Side-chain substitutions in a nanobody modelled against a FaeA/PapI family regulator

The target was a FaeA/PapI family transcriptional regulator from Enterobacteriaceae, with the sequence: MNTSSLLPWPQPAHSYNSEQTRLNHKMMTILNVIVNADKDGVTTRHVSDQCDMSIYSARNWLMKLEEEGHIHHETVGTRKTLWFLNRD

The starting nanobody, numbered sequentially rather than by an antibody scheme, was: EVQLVESGGGVVQPGGSLRLSCVASRIIVSETIMAWYRQTPGNQRDWLATIALDANTNYADSVKGRFTVSRDNAKNTVYLQMNSLRPEDTALYYCRDIVNKYWGQGTLVTVSS

Modelled complex:
């Protein structure tokens, strides 16, 4: 985190993005579904239906996207998971 | 390396309009998810608008109806059209590739009474 001494306004520290954040087509398709849901979030089932993949595959991709810091989940009740875009 | 270069900031009177541009290099704006943020001193950056892969757009409530995000794939550029500007819109405006986590340097918008 670095603050520019030339301006009063903060400037983000630019990180050189490594290949760790590179996403394949399936992951990008899933992210697009999540972005379009905006603040409502999406279930794993909605992702599997929208992206034409099995619920197992969708869950695995969603978990990888979360591990990479692109999304987070919230559990509603004991069995319903909602996925949301990280905007940070 | 990836660069996001914002431009179009300046001084405008309340009620005025500005269009910001974000020209990208080394990424393709239509192959990622692009967004606009703004920041004032002492505060966190606020999300304003997102343009998805399919060009669908989403907006923060504070700017909905006044700001429009768009992109021109041939120019590899994302725009923020800002209408009905208010003094509280005074901020440093950033574009961001939210997938690859790149930030631009920012362009200053001042809405002076």
């Amino acid at each position: 985190m670095n603050t520019s001494s030339l301006l009063p306004w903060p400037q983000p520290a630019h990180s050189y993005n490594s290949e760790q954040t590179r996403l394949n087509h399936k992951m990008m398709t899933i992210l697009n579904v999540i972005v379009n849901a905006d603040k409502d979030g999406v279930t794993t089932r909605h992702v599997s239906d929208q992206c034409d993949m099995s619920i197992y595959s969708a869950r695995n991709w969603l978990m990888k996207l979360e591990e990479e810091g692109h999304i987070h989940h919230e559990t509603v009740g004991t069995r319903k998971t909602l996925w949301f875009l990280n905007r940070d | 390396e990836v660069q996001l270069v914002e431009s179009g900031g300046g001084v405008v009177q309340p009620g005025g309009s500005l269009r910001l541009s974000c020209v990208a290099s080394r990424i393709i704006v239509s192959e990622t998810i692009m967004a606009w943020y703004r920041q004032t001193p002492g505060n966190q950056r606020d999300w304003l608008a997102t343009i998805a892969l399919d060009a669908n757009t989403n907006y923060a409530d504070s700017v909905k109806g006044r700001f429009t995000v768009s992109r021109d794939n041939a120019k590899n550029t994302v725009y923020l059209q800002m209408n009905s500007l208010r003094p509280e819109d005074t901020a440093l405006y950033y574009c961001r590739d939210i997938v690859n986590k790149y930030w631009g340097q920012g362009t200053l918008v001042t809405v002076s009474s």

The site on the target comprised a helical face (Met28, Leu31, Asn32, Val35 and Asn36), strand residue Leu85, and loops including Trp9 to Pro12, Gln20 to Leu23, Asp38, Lys39, Gly69, His70, Arg87 and Asp88. The nanobody's CDR1 and CDR2 met the helix, while its framework covered target Trp9, Pro10 and Pro12. Every structure and outcome below came from a prediction model, and none was measured in a laboratory.

1. The first candidate, Glu31Leu/Ile33Phe in CDR1, was predicted to bind better than the start and became the best design so far. Ile33 had touched target Leu31 and Val35, and the larger phenyl ring added Met28 and Asn32, probably covering the helix's hydrophobic face more fully. Glu31 had only grazed target Met28, whereas the leucine lay against Trp9 and Pro12 and hydrogen-bonded through its backbone to Gln20. The pose shifted, and neither substitution could be credited alone.

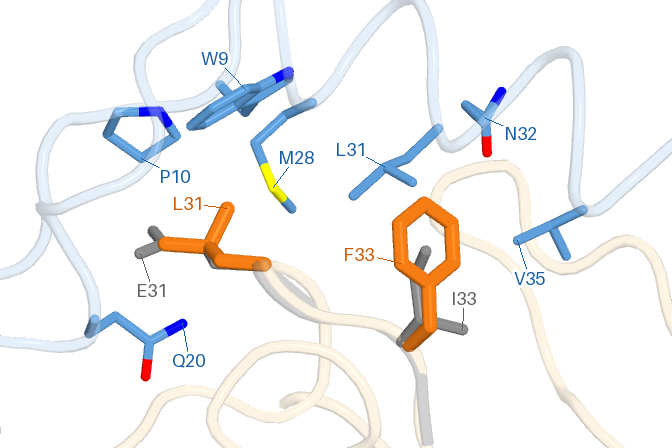
Glu31Leu/Ile33Phe near target Trp9, Met28 and Val35, with the old binder overlaid on the new pose, old side chains gray, new ones orange and target residues blue. These views use one predicted model apiece and draw its polar contacts as dashes; only those that persist from model to model count as bonds in the text.

2. Ile98Leu/Val99Ile/Lys101Arg in CDR3 was expected to enhance affinity further and was carried forward. Arg101 hydrogen-bonded to the backbone of target Glu68 and Gly69, which the lysine had merely brushed; a guanidinium group offers several donors to exposed carbonyls. Position 99 kept target Leu23 and exchanged Met28 for His70, while position 98 remained peripheral. The new hydrogen bonds were a plausible, though untested, source of the gain.

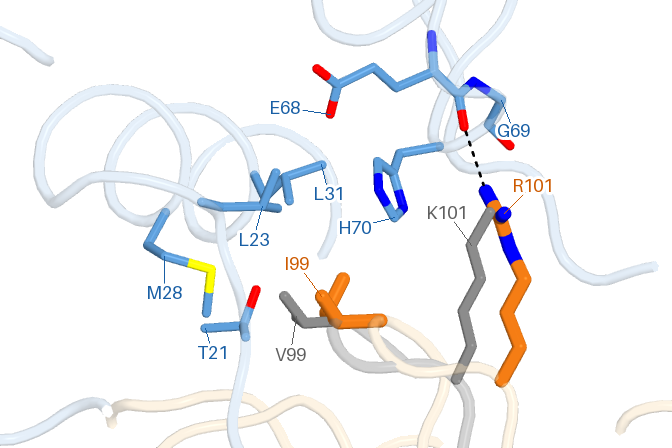
Val99Ile/Lys101Arg beside target Leu23, Glu68, Gly69 and His70.

3. Asn58Tyr/Leu98Ile/Arg101Lys, spanning CDR2 and CDR3, was far less likely to bind, by the model, than the best design so far. It could not be placed reliably, so its contacts were unknown. It gave up both Arg101 and Asn58, which had hydrogen-bonded to the backbone of target Val35 and rested against Asp38.

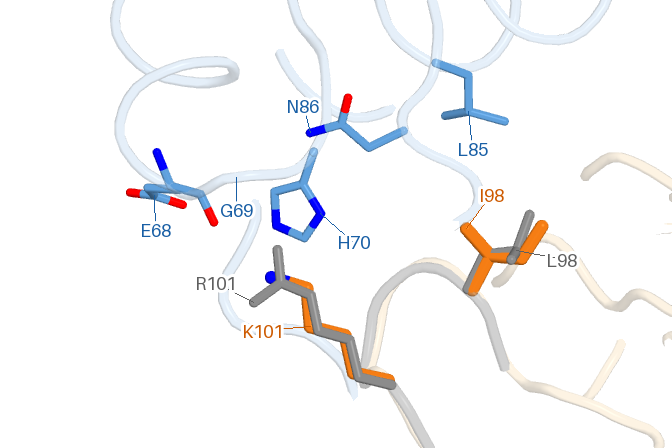
Leu98Ile/Arg101Lys overlaid on the earlier pose, near target Glu68, Gly69 and Leu85.

4. Thr32Met/Phe33Trp/Thr50Leu in CDR1 and CDR2 was predicted to bind much more weakly, and its position on the target was uncertain. Both threonines had been marginal to the interface, but Phe33 already fitted against four helix residues. Enlarging all three side chains may have crowded that face.

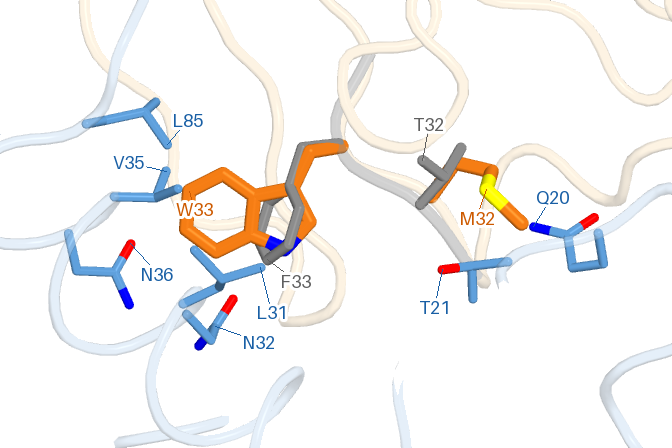
Thr32Met/Phe33Trp overlaid on the earlier pose, near target Gln20, Leu31 and Val35.

5. Thr32Ile/Leu53Arg/Tyr102Trp, one substitution in each CDR, was expected to hurt greatly. No dependable pose emerged. Thr32 and Tyr102 had made little or no contact, whereas Leu53 had nestled against target Trp9, Met28 and Asn32, a largely nonpolar setting that probably suited a charged arginine poorly.

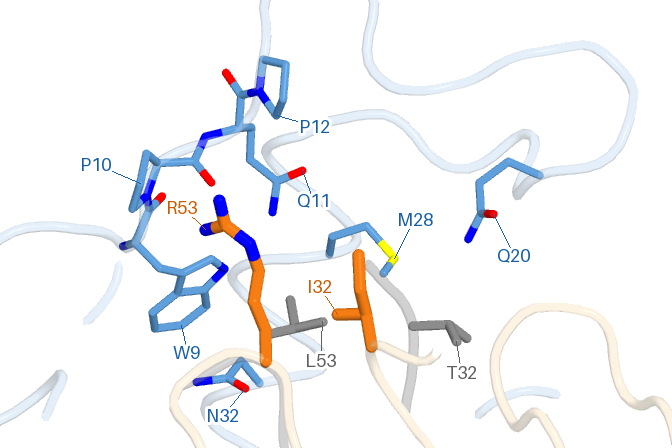
Thr32Ile/Leu53Arg overlaid on the earlier pose, near target Trp9, Met28 and Asn32.

6. With Leu31Phe/Phe33Leu/Ala52Leu in CDR1 and CDR2, the nanobody was predicted to bind far worse and had no settled placement. The candidate lost the ring on the helix and added bulk at two lightly contacting positions. Ala52 had lain just off target Asn32, Val35 and Asn36, where leucine may have lacked room.

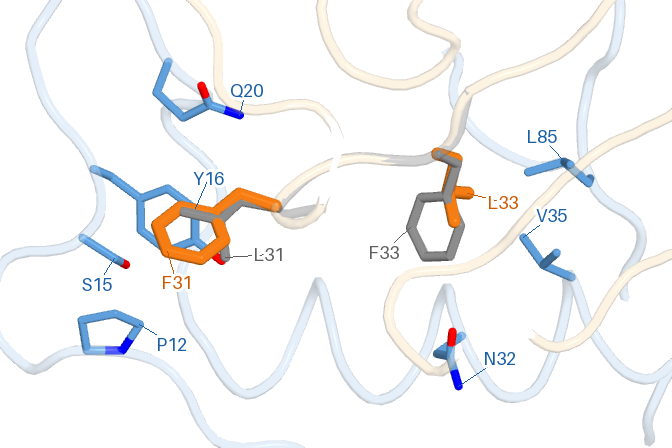
Leu31Phe/Phe33Leu overlaid on the earlier pose, near target Pro12, Gln20 and Val35.

7. Leu31Pro/Asn58Gly was expected to reduce affinity sharply, and the model offered no trustworthy complex. Binder Leu31 by now only skimmed target Ser15, Gln20 and Met28, but proline could have distorted CDR1. Glycine removed the CDR2 amide that had reached the backbone of target Val35.

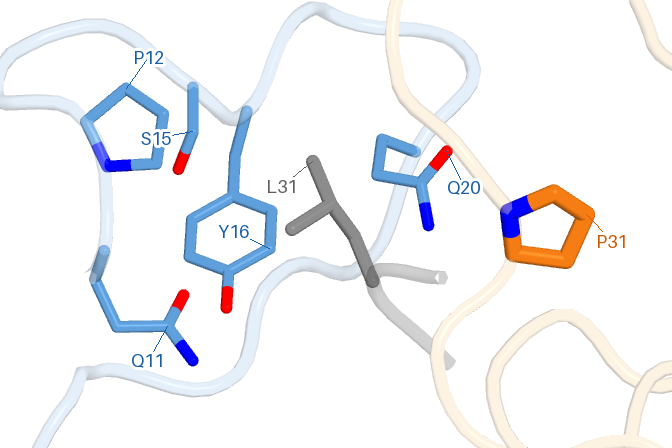
Leu31Pro overlaid on the earlier pose, near target Pro12, Ser15 and Gln20.

8. Asp54Asn/Ile99Glu in CDR2 and CDR3 was much less likely to bind, by the model. Its contacts could not be established. Asp54 had hydrogen-bonded to target Asn32 and Asn36, which an amide might do less well than a carboxylate. Glutamate also brought a charge to where Ile99 had met target Leu23 and His70.

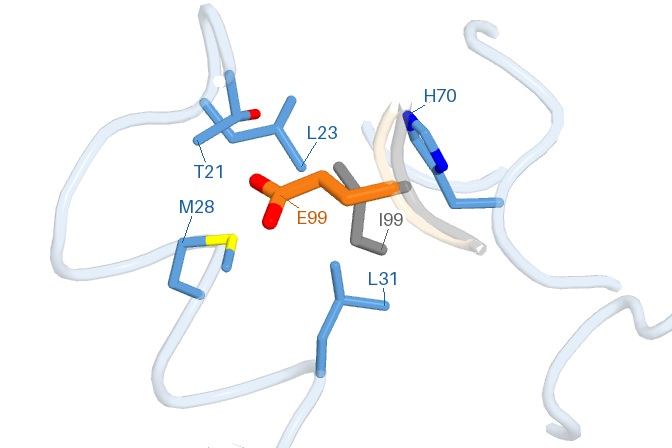
Ile99Glu overlaid on the earlier pose, near target Leu23 and His70.

9. For Ile27Val/Ala52Leu/Asn58Arg, much weaker binding was predicted, again without a reliable pose. Ile27 in CDR1 had scarcely reached target Gln20, so suspicion fell on the two enlarged CDR2 side chains. Arginine might have paired with target Asp38, but any such benefit did not rescue the combination.

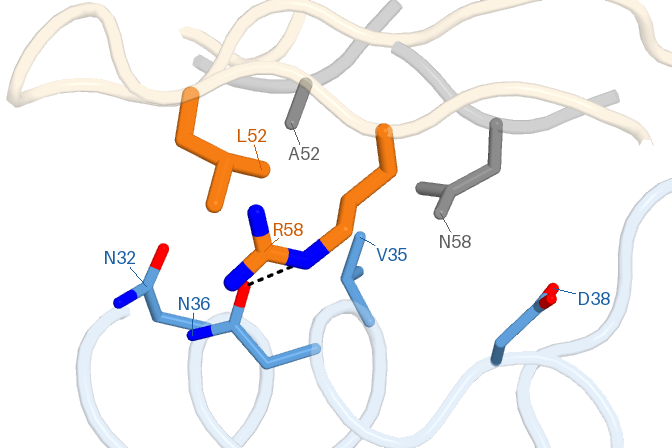
Ala52Leu/Asn58Arg beside target Asn32, Val35, Asn36 and Asp38.

10. Phe33Leu/Asp54Leu was predicted to bind far worse. In a shifted pose, Leu33 retained only target Leu31 and Val35, losing Met28 and Asn32. Leu54 touched target Asn32, but its hydrocarbon side chain could not replace the hydrogen bonds to Asn32 and Asn36. A new contact between binder Ala52 and target Val35 evidently did not compensate.

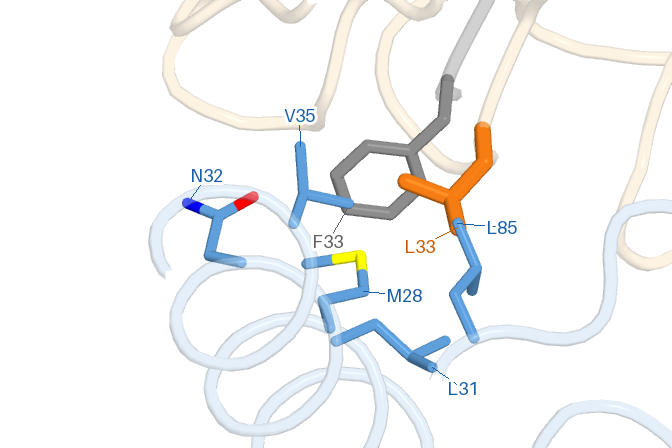
Phe33Leu beside target Met28, Leu31, Asn32 and Val35.

11. Phe33Ile/Ile99Val restored two starting residues and was expected to reduce affinity. Position 33 again shrank its footprint to target Leu31 and Val35, and position 99 traded target His70 for Met28. The result agreed with a preference for phenylalanine on the helix, although the two effects were not separated.

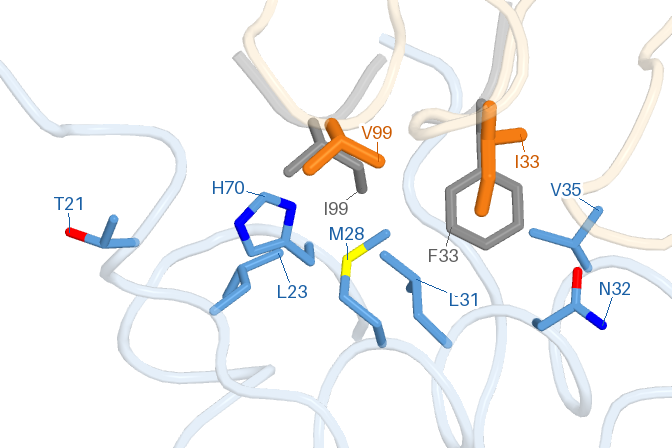
Phe33Ile/Ile99Val beside target Leu23, Met28, Val35 and His70.

12. Leu31Glu/Ala52Asn/Ala55Gly in CDR1 and CDR2 was expected to hurt substantially. Glu31 made only a glancing contact, and position 55 stayed clear of the target. Asn52 gained a hydrogen bond to target Asn36, but Asp54 lost its own to that residue. As the pose shifted, Phe33 left target Met28 and Leu53 lost its backbone bond to Asn32. New framework contacts with target Leu7, Trp9 and Pro10 apparently did not offset this weaker hold on the helix.

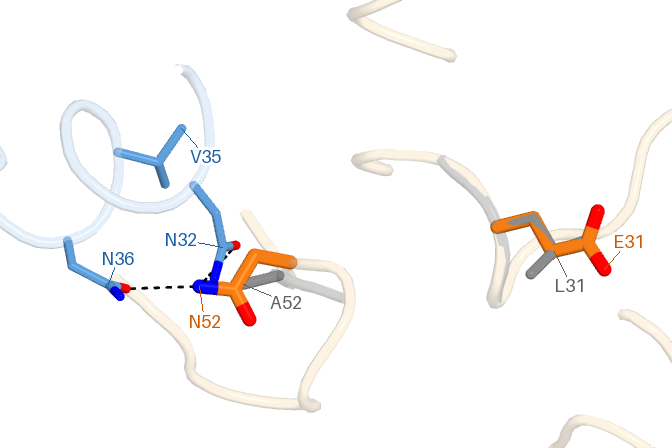
Leu31Glu/Ala52Asn with target Asn32, Val35 and Asn36, the old binder overlaid on the new pose.

13. By the model, Thr50Pro/Asn56Asp/Arg101Pro was far less likely to bind, and its placement was unresolved. Asn56 in CDR2 had hydrogen-bonded to target Asn36, and aspartate lacks the amide's donor. Proline at 101 could not reproduce arginine's bonds to target Glu68 and Gly69, and either proline may have strained the nanobody's backbone.

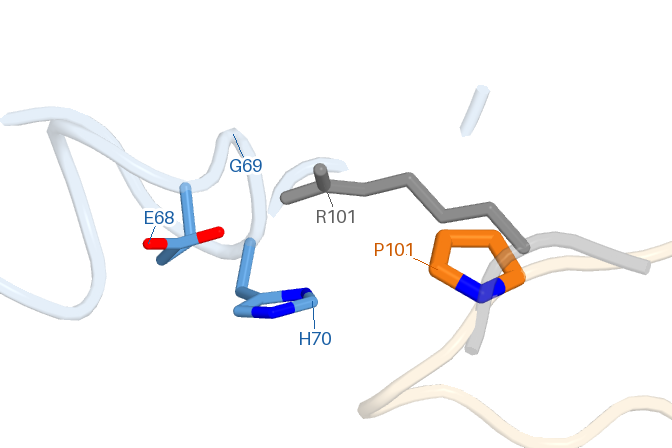
Arg101Pro beside target Glu68, Gly69 and His70.

14. Asn58Leu/Asn100Tyr in CDR2 and CDR3 was predicted to bind much more weakly. Leu58 still lay against target Val35 and Asp38 but made no hydrogen bond. Position 100 moved from target Thr21 to Gln20, and Ile99 lost target His70 as the pose shifted. Nonpolar contact seemed a poor replacement for the Asn58 bond, though the tyrosine may have shared responsibility.

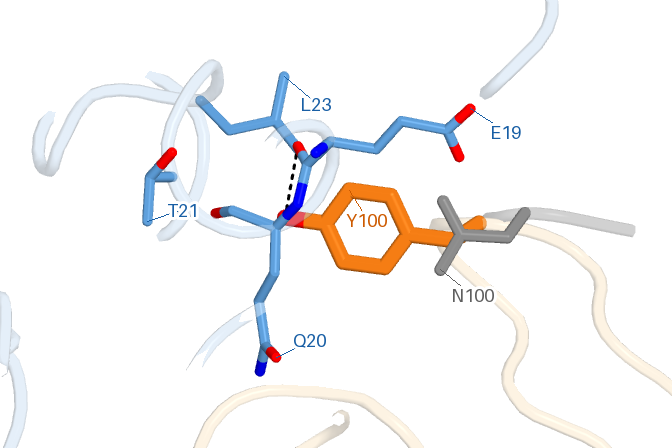
Asn100Tyr beside target Glu19, Gln20, Thr21 and Leu23.

15. Asn100Trp in CDR3 was predicted to bind more tightly and became the best design so far. Where asparagine had touched target Thr21, the indole lay against Trp9, Gln11 and Pro12; broad aromatic surfaces pair well with proline and other rings. The pose shifted, bringing binder Val2 and Ile27 onto target Pro12 and giving binder Leu31 a backbone hydrogen bond to Trp9. These gains apparently outweighed the loss of Tyr37's packing against target Arg87 and Arg101's bond to Glu68. Here the improvement belonged to one substitution.

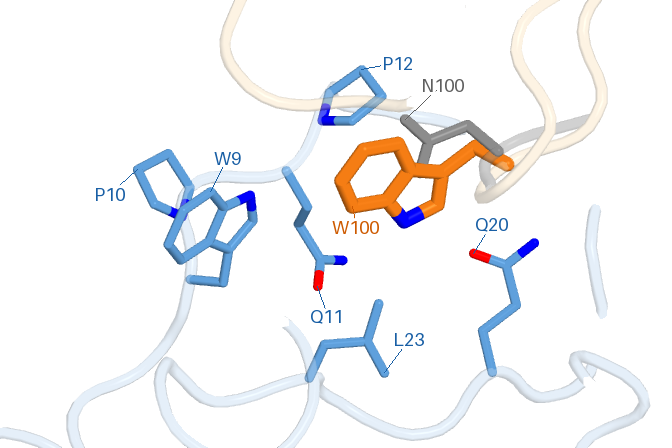
Asn100Trp near target Trp9, Gln11 and Pro12, with the old binder overlaid on the new pose.

16. Ala52Asn/Trp100Arg was expected to reduce affinity greatly relative to this new design. Asn52 touched target Val35 and hydrogen-bonded to Asn36, but Arg100 left the Trp9 to Pro12 segment and only brushed Gln20. The contacts that binder Val2, Ile27 and Leu31 had gained there also vanished, suggesting that the indole had organized them.

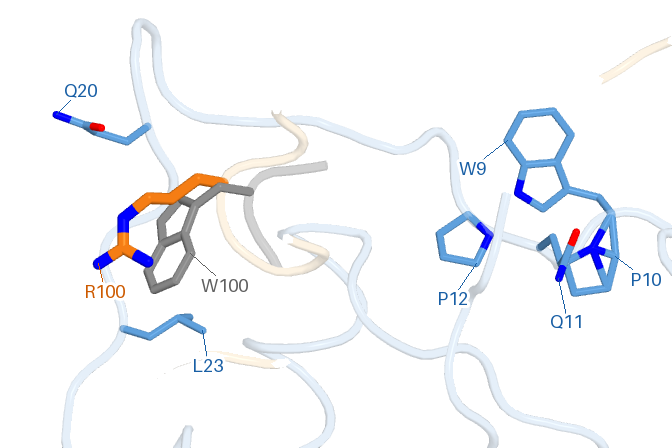
Trp100Arg beside target Trp9, Pro12 and Gln20.

17. Phe33Leu/Ala52Asn/Trp100Arg was also predicted to bind far worse, and no credible pose was found. It removed the aromatic residues facing both the target's helix and its N-terminal loop, probably weakening two anchors at once.

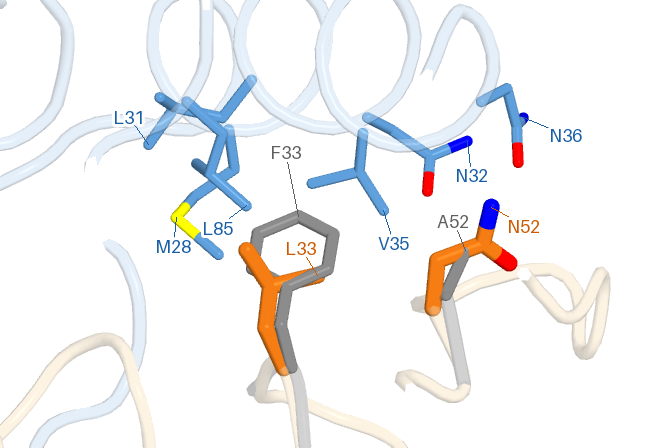
Phe33Leu/Ala52Asn overlaid on the earlier pose, near target Met28, Val35 and Asn36.

18. Leu53Ile/Asn58Ser/Arg101His was expected to hurt severely, leaving the complex ill defined. Isoleucine branches nearer the backbone and may have fitted less well against target Trp9, Met28 and Asn32. The shorter serine and histidine may have fallen short of the backbone of target Val35 and Gly69, respectively.

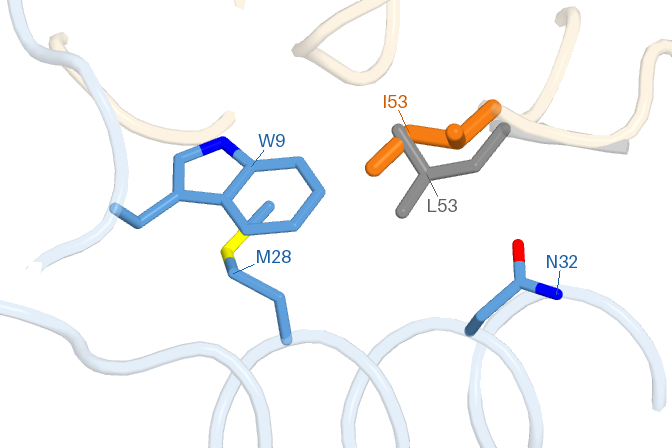
Leu53Ile overlaid on the earlier pose, near target Trp9, Met28 and Asn32.

19. Asp54Arg/Ile99Leu was much less likely to bind, by the model, and could not be positioned with confidence. A long cation replaced the short carboxylate that had bonded to target Asn32 and Asn36. This seemed more disruptive than reshaping the side chain beside target His70, but neither substitution was tested alone.

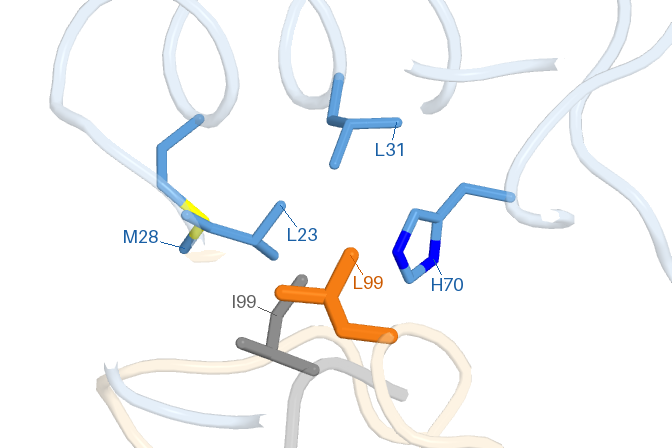
Ile99Leu beside target Leu23, Met28 and His70.

The best design overall was candidate 15, carrying Glu31Leu/Ile33Phe/Ile98Leu/Val99Ile/Asn100Trp/Lys101Arg. It had a confidently modelled interface and was predicted to bind far better than the start. Its sequence was: EVQLVESGGGVVQPGGSLRLSCVASRIIVSLTFMAWYRQTPGNQRDWLATIALDANTNYADSVKGRFTVSRDNAKNTVYLQMNSLRPEDTALYYCRDLIWRYWGQGTLVTVSS

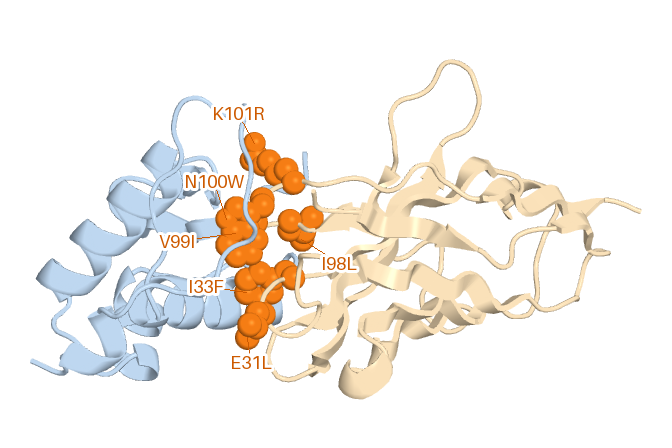
The final complex, with the target pale blue, the nanobody pale orange and side chains differing from the start as orange spheres.

The predictions favored two aromatic anchors on the binder: Phe33 across target Met28, Leu31, Asn32 and Val35, and Trp100 against target Trp9, Gln11 and Pro12. Aliphatic residues supported them, with binder Leu31 and Leu53 at target Trp9 and Ile99 at His70. The helix's polar edge was best met by short hydrogen-bonding side chains: Asp54 for target Asn32 and Asn36, Asn56 for Asn36, and Asn58 for the Val35 backbone. Binder Arg96 and Arg101 reached the target backbone at Arg87, Asp88 and Gly69, and framework Asp61, never varied, formed a salt bridge with target Lys39.

The predictions disfavored candidates that replaced either anchor, enlarged Ala52, exchanged Asp54 or Asn58, put charge at positions 53 or 99, or introduced proline. Only Asn100Trp was tested by itself, so the other preferences remained inferences from combined substitutions.